Interviewer: The target is an ATP-cone domain-containing protein from Candidatus Woesebacteria, possibly just one domain of it: MSGVLQIQKKDGSSQDYDRRKLLTSLIRAQATPEQAMRVATDIETWLVSQNIQVVKSDDIKARIMEDLNKINPDAAHAYEVYKKAVAEAQK

The starting binder is a nanobody: QVQLVETGGGLVQPGGSLRLSCTASGFTDSMFLMTWYRQAPGKQRELVAVILLEDDFTNYTDSVRGRFTISRDNTKNMVYLQMNSLKPEDTAVYYCNVGDYYSWGQGTQVTVSS

Structure prediction before any mutation:
């Protein structure tokens, strides 16, 4: 039985949470490797604290933005632009 | 447990070049990025370069951009740092890391002096 946490998108579809995908997105947004690892760790700690198997895409994105804005506002902006572009391409 | 071995350091004149190598052994299934850091005497360790192992996306600290190139071979267990146009301020011990930030090798000394 899968214990992998699921991310539920607005359209009802879901995908597995993947730490490597998160880290890749943050690095591409120009976060340093240290900053990316710090954000990923905080996200995973937060997810554990929620005691859930499914998280909404908007909720995890909001938490990522909150963390990233505190440590690298330029990367937070780039991350948001990237995710918006990906969402538009998937329409 | 990952073991990291840095090699390729040495003494070089300003304007010279060196190529550093990093070998990761003890294999991790989740290895997906590699970084190079450096530490000069009395200073904090600083980021130099990063490469994402899935698609070779790279990023660099501003002080080395255009002079240093991070790369890897096809085996994914060997990563390089090509350092060109070396300056005295590049003098440091250079370390690689595989994204866990808890495992460090001994590093390799790079000395740039006239």
């Amino acid at each position: 039985m899968s214990g992998v946490l699921q991310i539920q998108k607005k359209d009802g579809s879901s995908q597995d949470y993947d730490r490597r995908k998160l880290l890749t997105s943050l690095i591409r947004a120009q976060a340093t490797p240290e900053q990316a690892m710090r954000v990923a760790t905080d996200i995973e700690t937060w997810l554990v604290s929620q005691n859930i198997q499914v998280v909404k895409s908007d909720d995890i994105k909001a938490r990522i933005m909150e963390d990233l804005n505190k440590i690298n506002p330029d990367a937070a902006h780039a991350y948001e632009v990237y995710k918006k572009a990906v969402a538009e391409a998937q329409k | 447990q990952v073991q990291l071995v840095e090699t390729g350091g040495g003494l070089v004149q300003p304007g010279g070049s060196l190529r550093l190598s990093c070998t990761a052994s003890g294999f991790t299934d989740s290895m997906f990025l590699m970084t190079w850091y450096r530490q000069a005497p009395g200073k904090q360790r600083e980021l130099v370069a990063v490469i994402l192992l899935e698609d070779d996306f790279t990023n660099y600290t501003d002080s080395v951009r255009g002079r240093f190139t991070i790369s890897r071979d096809n085996t994914k267990n060997m990563v390089y740092l090509q350092m060109n146009s070396l300056k005295p301020e590049d003098t440091a011990v250079y370390y690689c890391n595989v994204g866990d930030y808890y495992s460090w090798g001994q590093g390799t000394q790079v000395t740039v002096s006239s």

Where do they meet?

Designer: On a mostly helical patch of the target. In the binder's CDR2 loop, V50, L52 and F57 gather around target I27, while D55 forms a salt bridge with target R28. F32 in CDR1 rests on target R20, framework L47 on target P33, and Y101 in CDR3 on target M37. Numbering runs sequentially along each chain, without an antibody scheme. All structures and outcomes here are predictions, not experimental results.

Interviewer: How does the first substitution, L33N, alter the interaction?

Designer: It is predicted to diminish it. Binder L33, in CDR1, only grazes target I27, yet with asparagine the binder has no reliable placement. So light a contact doesn't explain the loss.

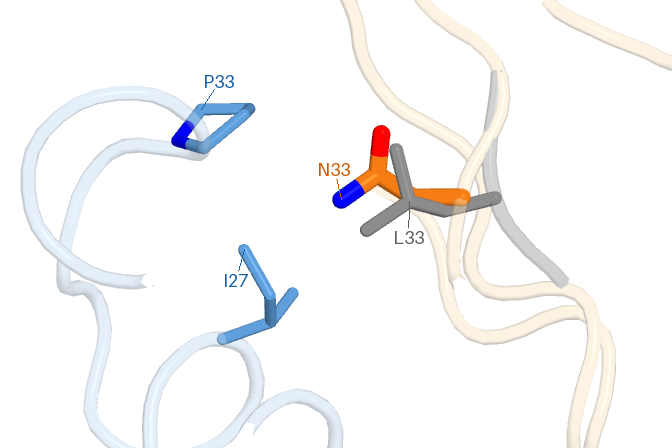
L33N overlaid on the earlier pose near target I27 and P33, with the old side chain gray, the new one orange and target residues blue. These views use one predicted model apiece and draw its polar contacts as dashes; the discussion ignores those that don't recur across predictions.

Interviewer: Are G99T and Y101R together likely to hurt the interaction?

Designer: No, it is expected to stay about the same. In CDR3, threonine skims target M37 as glycine does, while arginine gives up the tyrosine's packing there. Binder L33 settles onto target I27, which may compensate. The starting design remains the current lead.

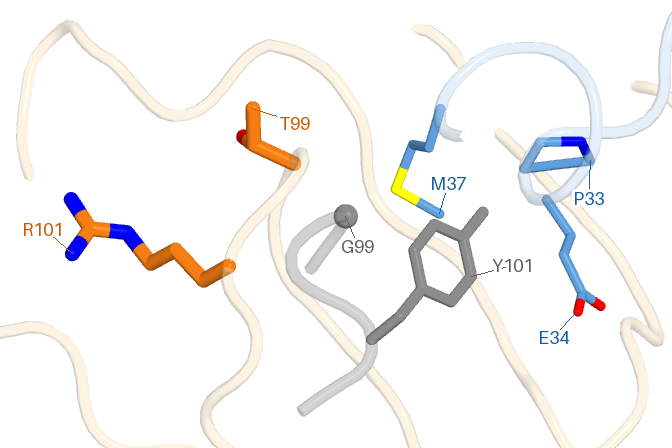
G99T and Y101R with target P33, E34 and M37.

Interviewer: Could L33P weaken the interaction?

Designer: Yes, the prediction is that it does. Leucine's faint contact with target I27 gives way to an uncertain binding position. Proline restricts the backbone and lacks an amide hydrogen, so it may distort CDR1.

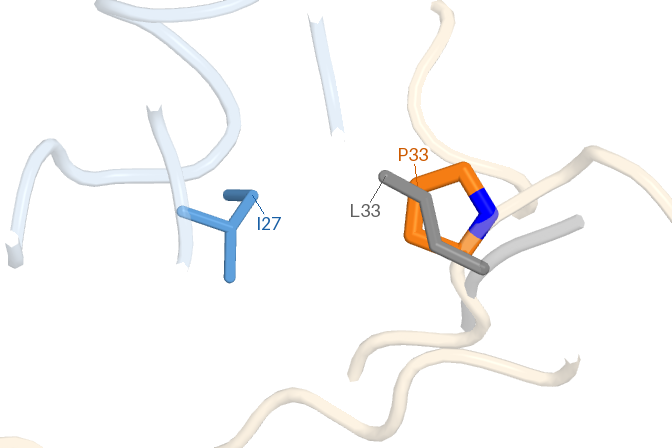
L33P overlaid on the earlier pose beside target I27.

Interviewer: Does D55N make this a better binder?

Designer: No, a worse one, as modelled. Asparagine keeps roughly the shape of aspartate but lacks the charge that pairs with target R28, and no dependable pose emerges. That suggests the charge matters.

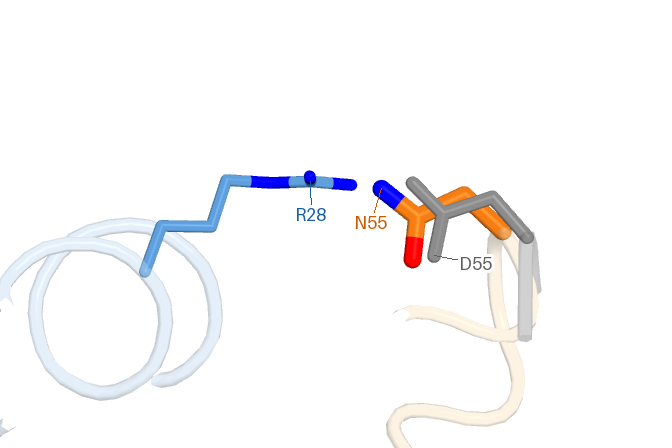
D55N overlaid on the earlier pose beside target R28.

Interviewer: What do T35S and L52F do to the interaction?

Designer: They diminish it in the prediction. Binder T35 has no stable target contact, whereas L52 nestles against target T24, I27 and R28. The variant cannot be placed with confidence, and this round alone cannot say which substitution is responsible.

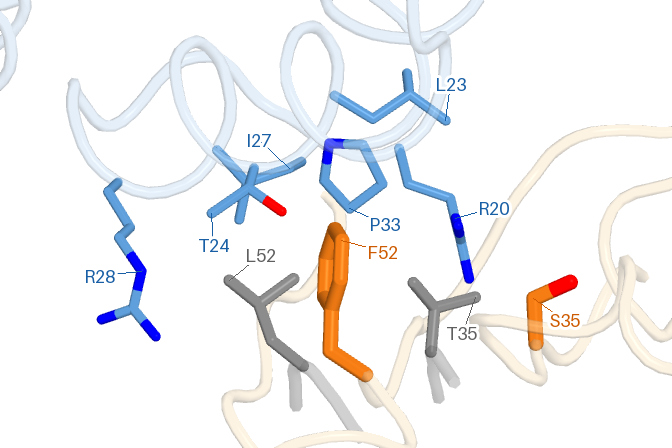
T35S and L52F with target R20, L23, T24, I27, R28 and P33.

Interviewer: Is D55S likely to hurt?

Designer: Yes, it is expected to. Serine is short and neutral, so it cannot reproduce the salt bridge to target R28, and the pose becomes doubtful. Polarity alone seems insufficient here.

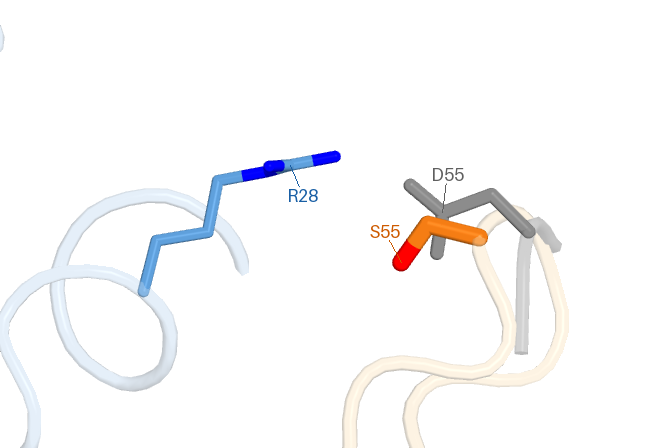
D55S beside target R28.

Interviewer: Could E54Y with D100Y weaken binding?

Designer: Yes, predicted binding is weaker. Neither E54 in CDR2 nor D100 in CDR3 holds a steady target contact, but with both tyrosines the placement is unclear. Removing negative charge near an arginine-rich site may be the cost, as may the added bulk.

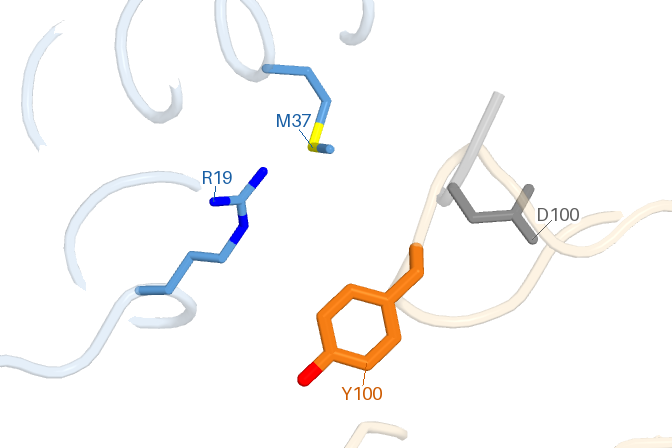
D100Y with target R19 and M37.

Interviewer: Does L52F alone make a better binder?

Designer: No, it is computed to be worse, so it does harm even without T35S. Leucine's fit against target T24, I27 and R28 is replaced by no clear arrangement. The rigid ring may be too large for that space.

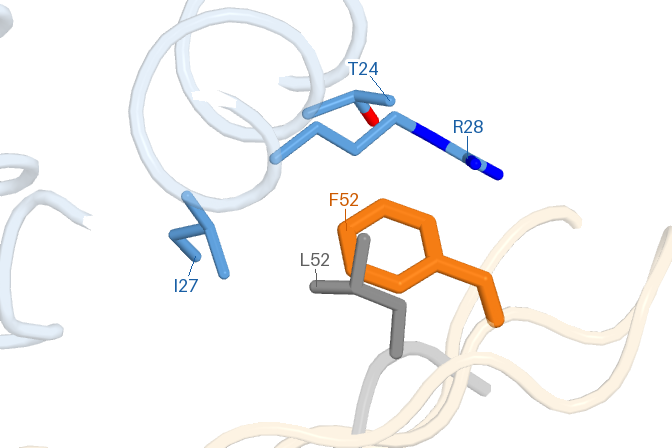
L52F with target T24, I27 and R28.

Interviewer: How do D29T and D55E alter the interaction?

Designer: The modelled interaction is diminished. Binder D29, in CDR1, has no lasting contact, D55 pairs with target R28, and the variant has no trustworthy pose. Glutamate keeps the charge but reaches farther, so geometry may matter, although D29T could equally be responsible.

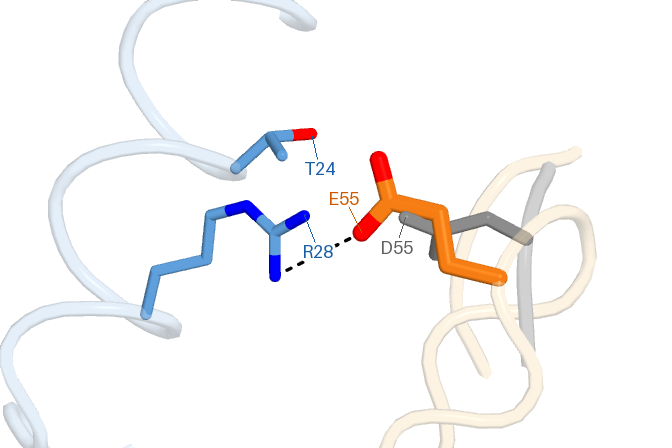
D55E with target T24 and R28.

Interviewer: Is L52Q likely to hurt the interaction?

Designer: Yes, that is the prediction. Glutamine puts a polar amide where leucine lies against target T24, I27 and R28, and the binder's position becomes unresolved. That patch probably prefers a nonpolar partner. The current lead is still the starting design.

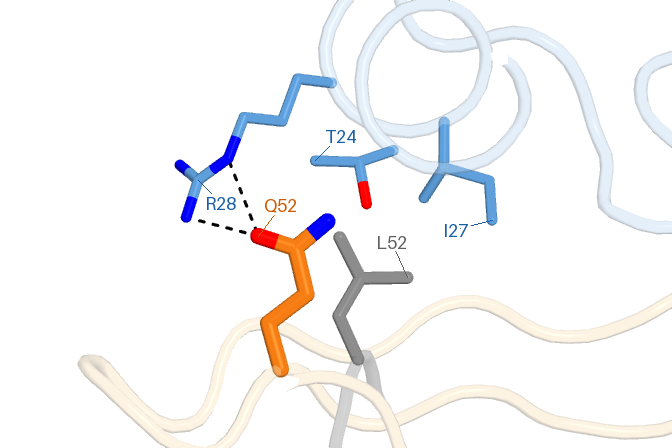
L52Q with target T24, I27 and R28.

Interviewer: Could M31D weaken the interaction?

Designer: Unlikely; it is predicted to strengthen it, and the variant becomes the current lead. Neither side chain at this CDR1 position touches the target consistently, but binder L33 gains packing on target R20, and binder L47 on target M37. A negative charge near R20 may help indirectly.

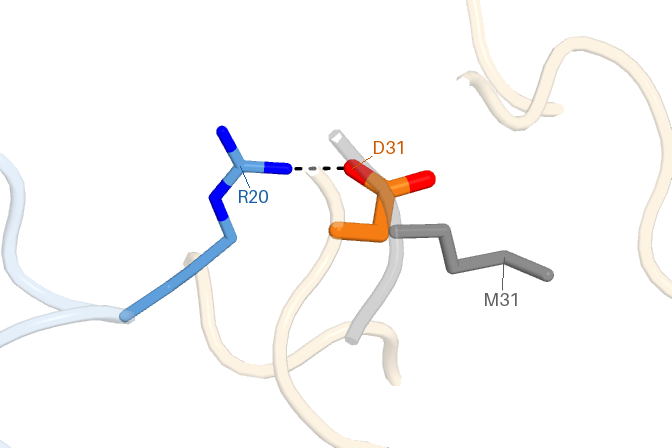
M31D near target R20, with the old binder overlaid on the new pose.

Interviewer: Does F57Y make that lead a better binder?

Designer: Yes, as modelled, and it joins M31D in the current lead. In this background either ring lies against target I27. Tyrosine's hydroxyl may suit a partly exposed position, but the contacts don't explain the gain.

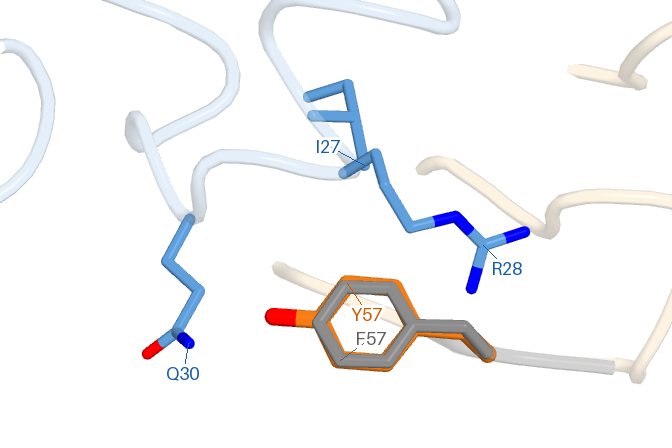
F57Y with target I27, R28 and Q30.

Interviewer: How do D31Q and N59A change the interaction?

Designer: They enhance it in the prediction, and both are carried forward with F57Y. Going into this round, binder D31 has a salt bridge with target R20. Glutamine makes a hydrogen bond instead, and binder D29 takes up the salt bridge. In CDR2, N59 hydrogen-bonds to the backbone of target A31 and rests on target P33; alanine loses that bond but packs against both target I27 and P33, a suitably nonpolar setting for a methyl group. Neither substitution can take the credit alone.

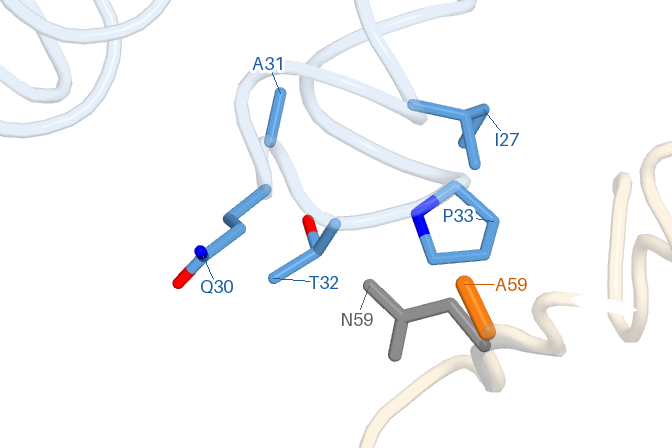
N59A with target I27, Q30, A31, T32 and P33.

Interviewer: Is L52S likely to hurt?

Designer: Yes, it is expected to hurt badly. Serine is probably too small and polar to replace leucine against target T24, I27 and R28, and the binder no longer has a convincing placement.

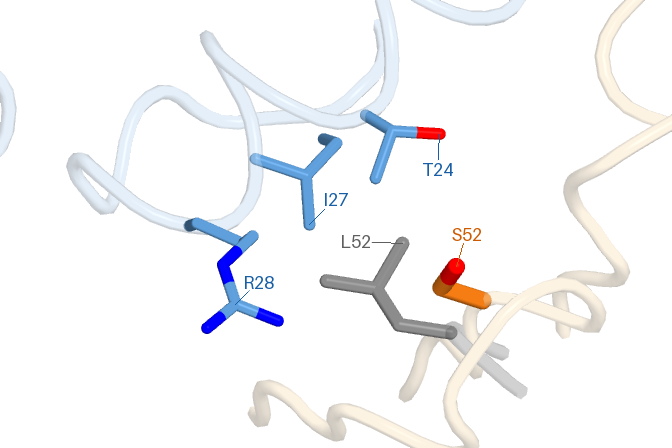
L52S with target T24, I27 and R28.

Interviewer: Could Q31G weaken binding?

Designer: Unlikely; predicted binding stays similar. The hydrogen bond to target R20 dwindles to a glancing touch, and binder D100 loses its packing on that arginine. Those contacts appear dispensable, though the current lead keeps Q31.

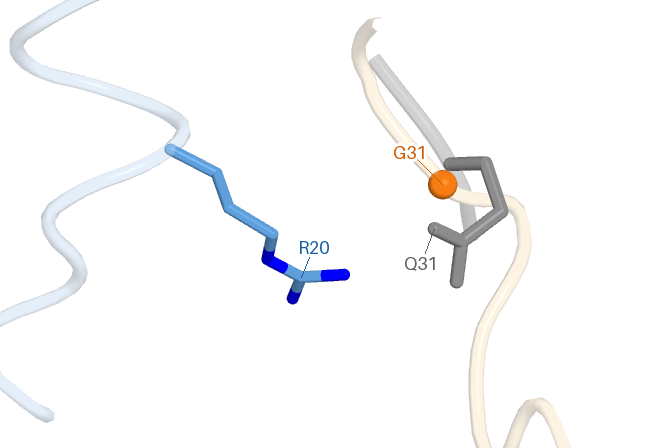
Q31G beside target R20.

Interviewer: Does G99I make a better binder?

Designer: No, a far worse one by prediction. Glycine only brushes target R19, R20 and L23. Isoleucine packs against target L23 and M37, and binder D100 gains a salt bridge with target R19. But in CDR1, D29 loses its salt bridge to target R20, L33 its packing on R20, and F32 its packing on target K21. The added bulk may lever that loop away.

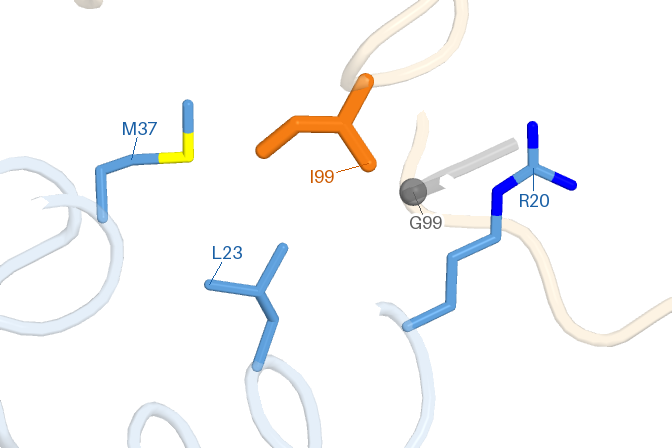
G99I with target R20, L23 and M37.

Interviewer: What do Q31I and A59N do to the interaction?

Designer: They greatly diminish it, as computed. In the current lead, Q31 hydrogen-bonds to target R20 and A59 sits on target I27 and P33; the variant has no reliable pose. Isoleucine may suit the arginine poorly, or asparagine may fit less well than alanine, though earlier leads accommodate it. The effects can't be separated.

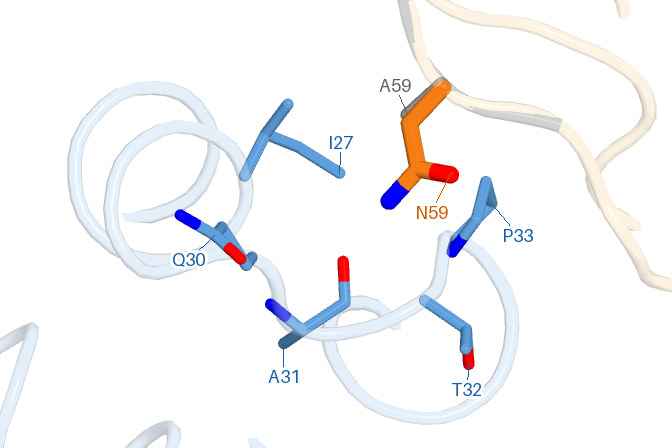
A59N overlaid on the earlier pose near target I27, Q30, A31, T32 and P33.

Interviewer: Are L33N and A59S likely to hurt?

Designer: No, the predicted interaction stays about the same, so the current lead stands. Binder N33 trades leucine's packing on target R20 for hydrogen bonds to the R20 backbone and target T24. Serine keeps alanine's contacts with target I27 and P33, and binder D100 gains packing and a backbone hydrogen bond with target R19. The contrast with L33N in the first round suggests that its effect depends on the surrounding sequence.

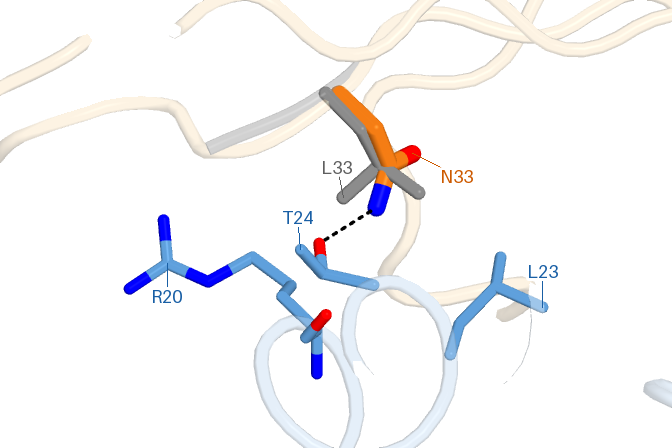
L33N with target R20, L23 and T24.

Interviewer: Could G99Q weaken the interaction?

Designer: Yes, it is predicted to weaken it sharply. Where glycine skims target R19, R20 and L23, glutamine makes a backbone hydrogen bond with R20, while binder D100 loses its packing there. That exchange hardly explains so large a drop, but as with isoleucine, there may be too little room.

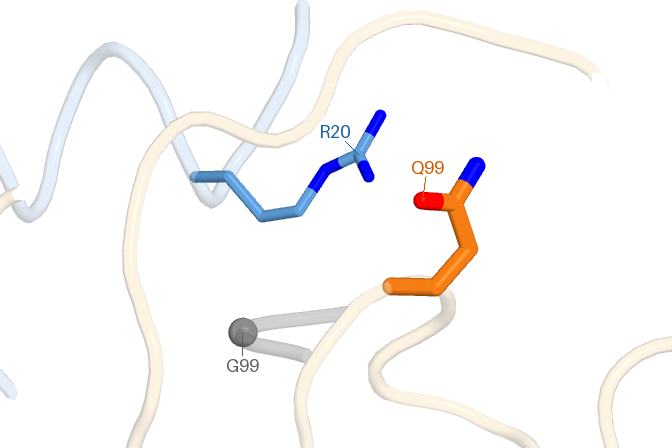
G99Q near target R20, with the old binder overlaid on the new pose.

Interviewer: Which design comes out best overall?

Designer: The one carrying M31Q, F57Y and N59A relative to the start: QVQLVETGGGLVQPGGSLRLSCTASGFTDSQFLMTWYRQAPGKQRELVAVILLEDDYTAYTDSVRGRFTISRDNTKNMVYLQMNSLKPEDTAVYYCNVGDYYSWGQGTQVTVSS

It is predicted to be a far better binder than the starting design, and its interface is modelled with confidence.

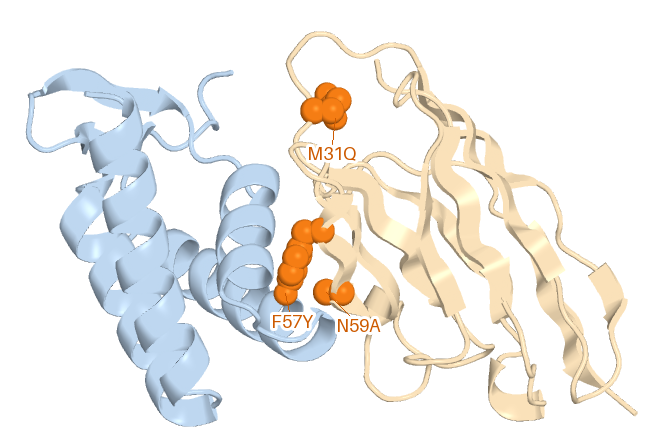
The whole final complex, with the target pale blue, the binder pale orange and the M31Q, F57Y and N59A side chains as orange spheres.

Interviewer: What does this target want from a binder?

Designer: The predictions favor a nonpolar center flanked by acidic residues. Binder L47, V50, L52, Y57 and A59 cover the patch around target I27 and P33. Leucine is preferred at 52 over phenylalanine, glutamine or serine, and tyrosine at 57 over phenylalanine. A small residue seems to suit 59, though it only changes alongside other substitutions.

On one flank, binder E54 and D55 pair with target R28, and every replacement of D55 fares worse. On the other, binder D29, Q31, F32, L33 and D100 surround target R20, with position 31 tolerating glycine and 33 tolerating asparagine alongside A59S. Binder Y37 and Y101 cover target M37.

The predictions argue against changing L52, neutralizing D55 or putting a large side chain at binder position 99. Threonine is tolerated there in the starting design alongside Y101R, but isoleucine and glutamine cost the best design heavily despite making new contacts.